The target is a flavodoxin domain-containing protein from *Anaerorhabdus furcosa*, or possibly one domain of that protein.

Target sequence: MKQGIVIYGSHYGATEQYAREIAKQTGFECIQFQDIKSLDNYDTIVIGGGHYAGGITGLEKTMQKLPSYPVDLYIYSVGLSSKTKENLEKVNEAVRKIVPEEKVEDSHVFYYRGGMDMKKLSFIHKTMMKMMIGMTKKKPENELTSDDQGVIDLPNKAVDFVDVTQVNDLVRMIKG

Starting binder sequence: MKKLTEKEKETKRDYLEEQYFEGLDFIDFALNQMAKSGFKNAKELKKFLRKELKKAYKKELKKIN

All structures and effects on binding described here are computed, not measured.

The first trial, E22A+D25F, is computed to be unfavorable relative to its parent, the starting binder, and is dropped. In the binder's first helix, Glu22 rests against target Leu121, while Asp25 grazes target His51, Gly79 and Leu80. The variant has no reliable binding pose, so lost packing at one position cannot be distinguished from crowding at the other.

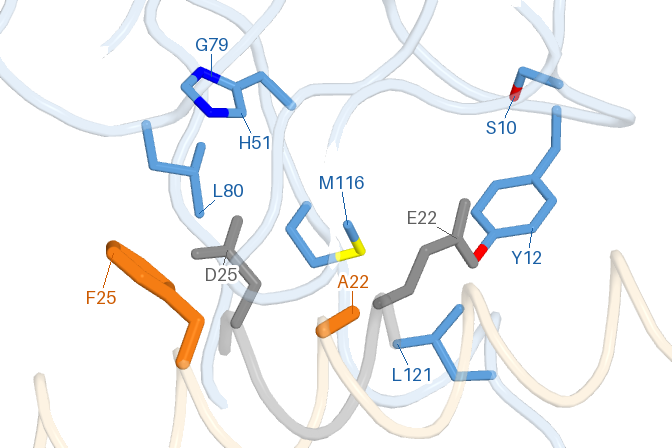
E22A+D25F near target His51, Leu80 and Leu121, with old side chains in gray, new ones in orange and target residues in blue. These views use one predicted model apiece and draw its polar contacts as dashes; some don't hold up in repeat predictions, and the text doesn't count them.

F21N+L45T+L49K is expected to make little difference, and the parent stays. Binder Asn21 lies against target Tyr52, as the phenylalanine did. In the second helix, position 45 trades target Met135 for Val151, and Lys49 only brushes target Met131, against which the leucine packed. A new salt bridge from binder Glu10 to target Lys61 may offset the looser hydrophobic contact.

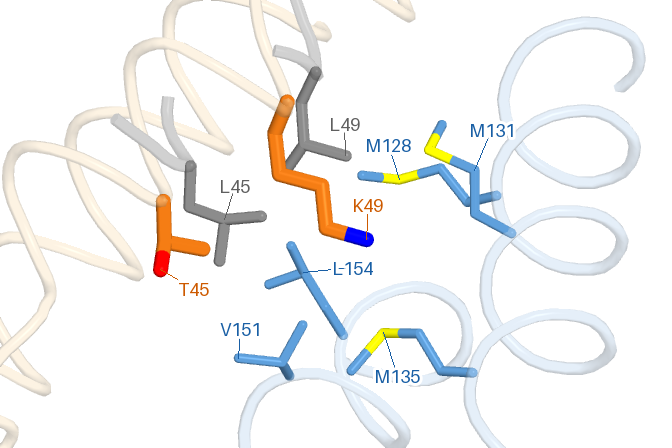
L45T and L49K beside target Met131, Met135 and Val151.

The trial of E10R+F48N+E60Q is computed to be about neutral and is not carried forward. Binder position 10 has no steady partner before or after, and position 48 goes from none to a marginal touch on target Met131. Binder Gln60 leans on target Phe123 just as the glutamate did, suggesting that this contact needs no charge.

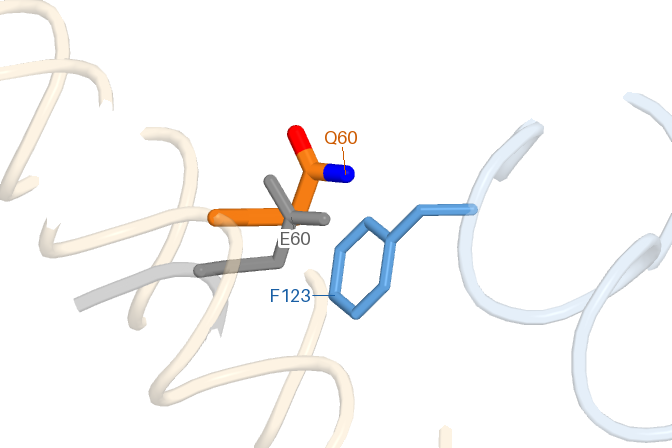
E60Q next to target Phe123.

G38V+L53W is expected to hurt and is set aside. Gly38, in the loop between the binder's helices, has no steady target contact, whereas binder Leu53 sits against target Phe123, Ile124 and Thr127. The variant cannot be placed with confidence. Tryptophan may be too large for that surface, or valine may strain a turn suited to glycine.

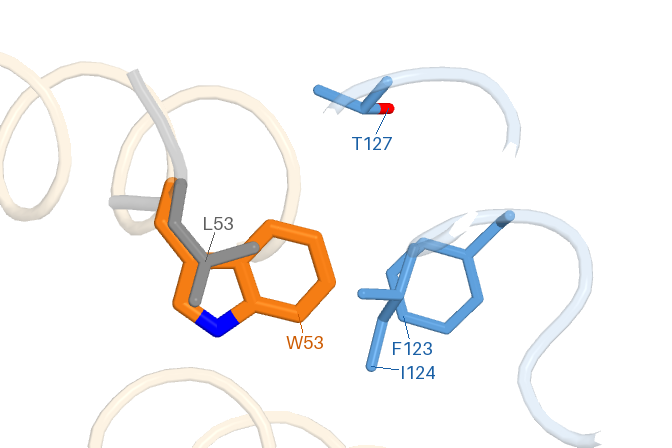
L53W against target Phe123, Ile124 and Thr127.

The next combination, D25E+F29N+L49N, is computed to be unfavorable, leaving the parent in place. It lengthens the acid near target Leu80 and makes two hydrophobic binder residues polar: Phe29, which covers target Leu80, Val159 and Phe161, and Leu49, which meets target Met131. No dependable pose emerges. Losing nonpolar cover is a plausible cause, although no replacement is tested alone.

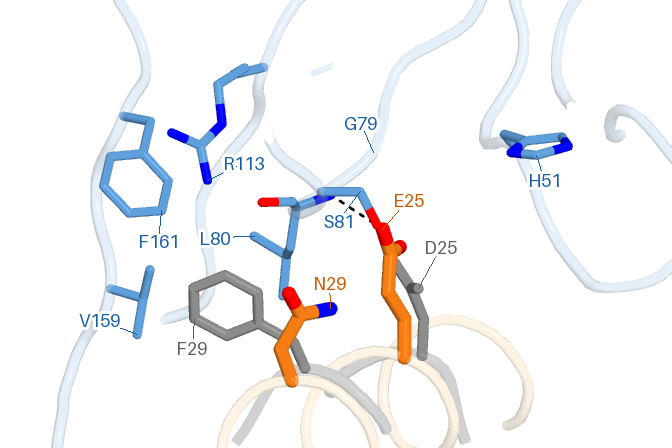
D25E and F29N near target His51, Leu80, Val159 and Phe161.

L16I+F29Q+L45E is also expected to hurt and is discarded. The parent's Leu16 and Leu45 pack against target Phe123 and Met135, respectively, but the variant's contacts cannot be read because its placement is uncertain. As in the previous trial, an amide replaces the ring of binder Phe29, which suggests that the hydrophobic patch opposite is poorly served by a polar side chain.

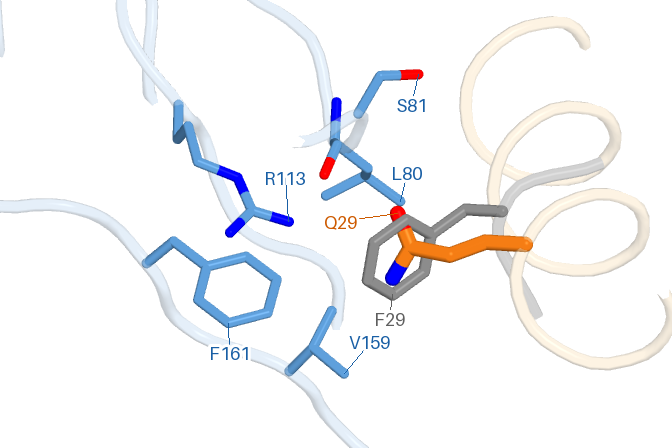
F29Q facing target Leu80, Val159 and Phe161.

With L49T+E52A, predicted binding is essentially unchanged, and the parent is retained. Binder Thr49 touches target Met128 and Met132 in place of the leucine's Met131, while Ala52 keeps the glutamate's contact with Met131. The salt bridge between binder Glu10 and target Lys61 reappears. In this background, the target's methionine-rich helix seems to tolerate smaller partners.

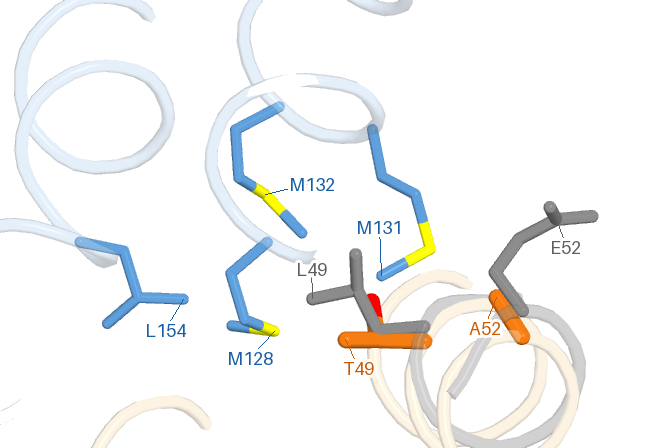
L49T and E52A along target Met128, Met131 and Met132.

F21N+L49F is computed to be roughly equivalent to the parent and is not adopted. Binder Asn21 again preserves the contact with target Tyr52. Phe49 reaches much further than the leucine, spanning target Met128, Met131, Met132, Met135, Val151 and Leu154. Flexible methionines generally mold well around an aromatic ring, yet the wider contact brings no clear gain here. Elsewhere, binder Tyr57 gains contact with target Phe123 as binder Leu53 loses it.

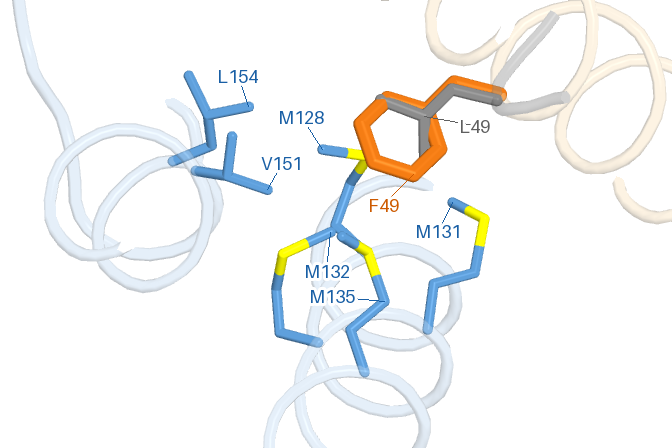
L49F among target Met128, Met131, Met132, Met135, Val151 and Leu154.

The pair Q19I+F26L is expected to hurt, so neither replacement is kept. In the parent's first helix, Gln19 lies against target Phe123 and Ile124, and Phe26 spans target Met116, Met118, Leu154 and Lys157. The variant yields no trustworthy pose. Leucine may underfill the space occupied by the ring, while isoleucine brings a branched, wholly nonpolar side chain to position 19.

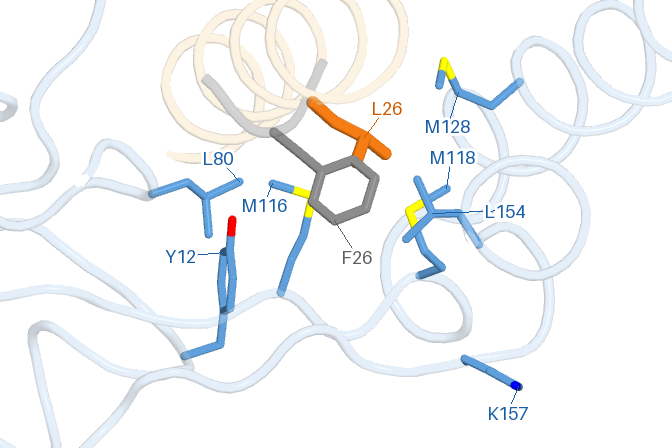
F26L near target Met116, Met118, Leu154 and Lys157.

E18D+Q19E+E22A is computed to be strongly favorable, and this variant becomes the parent. Binder Glu18 simply packed against target Ser10; the shorter Asp18 hydrogen bonds to target Ser10, Thr57 and the backbone of His11. Where binder Gln19 only packed, Glu19 hydrogen bonds to the backbone of target Ser122, Phe123 and Ile124, and to the Ser122 side chain. These residues begin a helix, whose exposed backbone NH groups and positive dipole suit a carboxylate, so Glu19 probably acts as a cap. Binder Ala22 only skims target Leu121, and removing the acid there may ease repulsion between neighboring carboxylates. The new hydrogen bonds offer a likely explanation, but the credit belongs to the set.

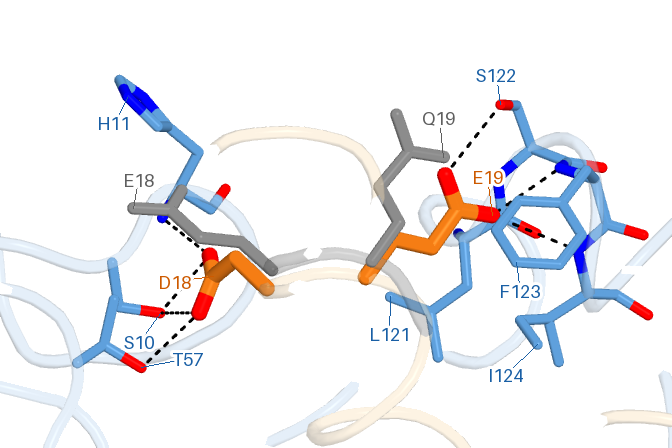
E18D and Q19E with target Ser10, His11, Thr57 and Leu121 through Ile124.

Applied to this parent, F21N+L49F is expected to help and is carried forward. Binder Asn21 stays against target Tyr52. Phe49 keeps the leucine's contacts with target Met128 and Met131 and adds Met132, Val151 and Leu154, although binder Asp18 loses its hydrogen bond to target Thr57. The same pair was neutral earlier, so its value depends on the background. Fuller packing may pay off only once the first helix is well anchored.

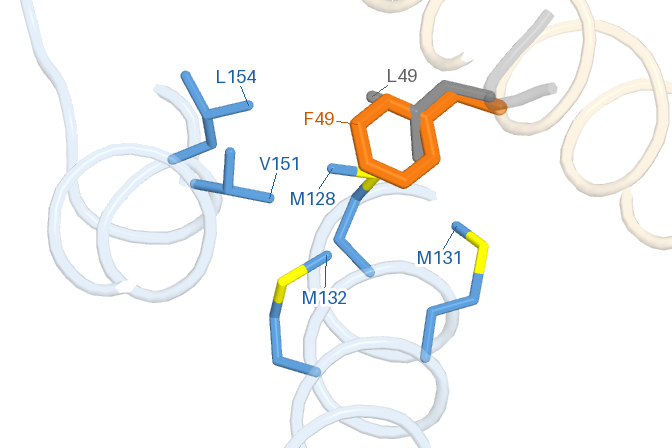
L49F amid target Met128, Met131, Met132, Val151 and Leu154.

The trial N21W+G23F+F29L is computed to be strongly unfavorable and is rejected. It adds bulk at binder Asn21, beside target Tyr52, and at binder Gly23, which lies close to target Leu121 and Ile124. It also shrinks binder Phe29 over target Leu80, Val159 and Phe161. With no credible pose to inspect, crowding near the capped target helix and reduced packing at position 29 both remain possible causes.

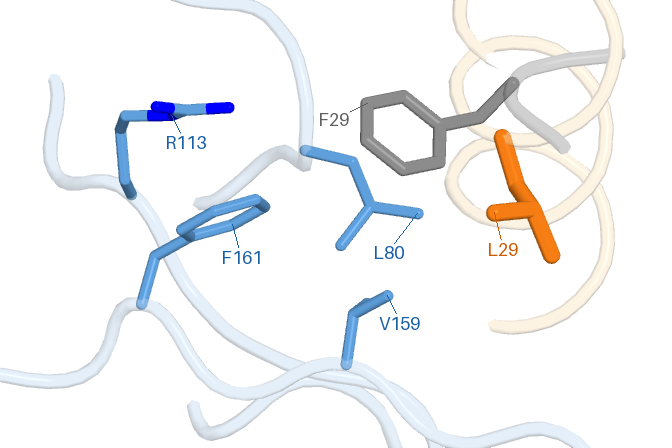
F29L near target Leu80, Val159 and Phe161, with the variant superimposed on the parent's pose.

D25S+Y57M is expected to help, giving a new parent. Like the aspartate, binder Ser25 lightly touches target His51 and Leu80, and it now brushes Tyr52 as well. Binder Met57 retains the tyrosine's contact with target Phe123. Elsewhere, binder Phe26 and Ile27 gain packing on target Leu80 and Met118, respectively, and binder Asp14 gains a hydrogen bond to target Gln34 while Asp18 loses its bond to target Ser10. The direct contacts explain little. A small, neutral residue at 25 may let the helix settle, consistent with the setbacks involving phenylalanine and glutamate there.

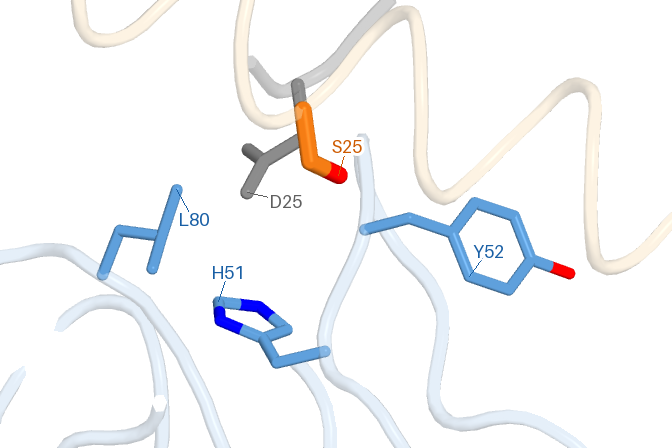
D25S beside target His51, Tyr52 and Leu80.

I27P+F29L is expected to hurt badly, and the parent stands. Binder Ile27 packs against target Met118 and Met128, and binder Phe29 against target Leu80 and Phe161; the variant has no well-defined pose. Proline lacks the backbone NH needed within a helix and may distort this stretch, so the loss cannot be assigned to Leu29 alone.

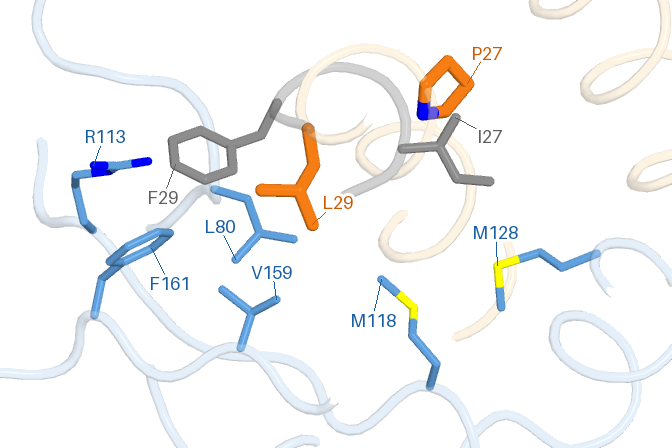
I27P and F29L opposite target Leu80, Met118, Met128 and Phe161.

E19D+F49I is computed to be unfavorable and is not retained. Binder Asp19 keeps only a contact with target Leu121, losing all of the glutamate's hydrogen bonds to the start of the target helix. The charge is the same, so the side chain is probably too short to reach. Binder Ile49 still meets target Met128 and Met131 but gives up Met132, Val151 and Leu154. Either loss could account for the result.

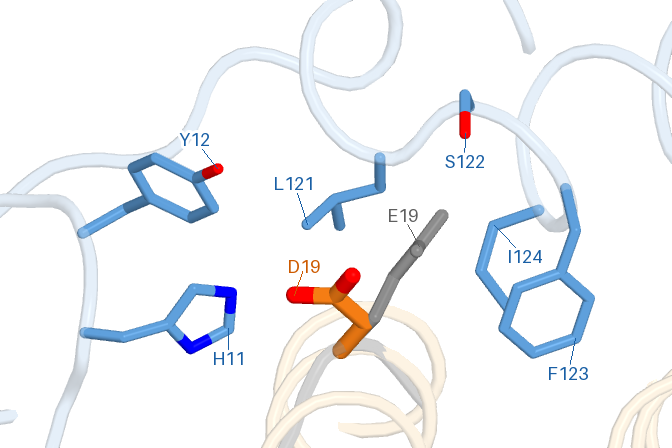
E19D near target Leu121, Ser122, Phe123 and Ile124.

The best design carries E18D+Q19E+F21N+E22A+D25S+L49F+Y57M. It has a confidently modelled interface and is predicted to bind far better than the starting binder.

Final binder sequence: MKKLTEKEKETKRDYLEDEYNAGLSFIDFALNQMAKSGFKNAKELKKFFRKELKKAMKKELKKIN

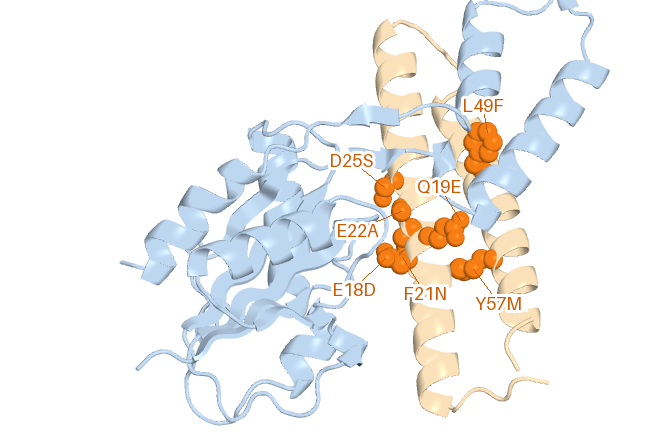
The final complex, with the target in pale blue, the binder in pale orange and side chains that differ from the start as orange spheres.

Against this target, the predictions favor a binder that joins well-placed acids to broad hydrophobic packing. Binder position 19 suits glutamate, long enough to cap the target helix at Ser122 through Ile124, and position 18 suits aspartate, which bonds to the backbone of target His11. Aromatic residues are favored at binder position 26, against target Met116 and Met118, at 29, against target Leu80 and Phe161, and, once the acids are in place, at 49, among target Met128, Met131, Met132, Val151 and Leu154. Binder Ile27 and Leu53 add aliphatic packing around target Met128, while small residues suit positions 22, 23 and 25.

Although each was tested only alongside other replacements, the predictions argue against shortening Glu19, giving up Phe26 or Phe29, placing large rings at binder positions 23, 25 or 53, and introducing proline into the first helix.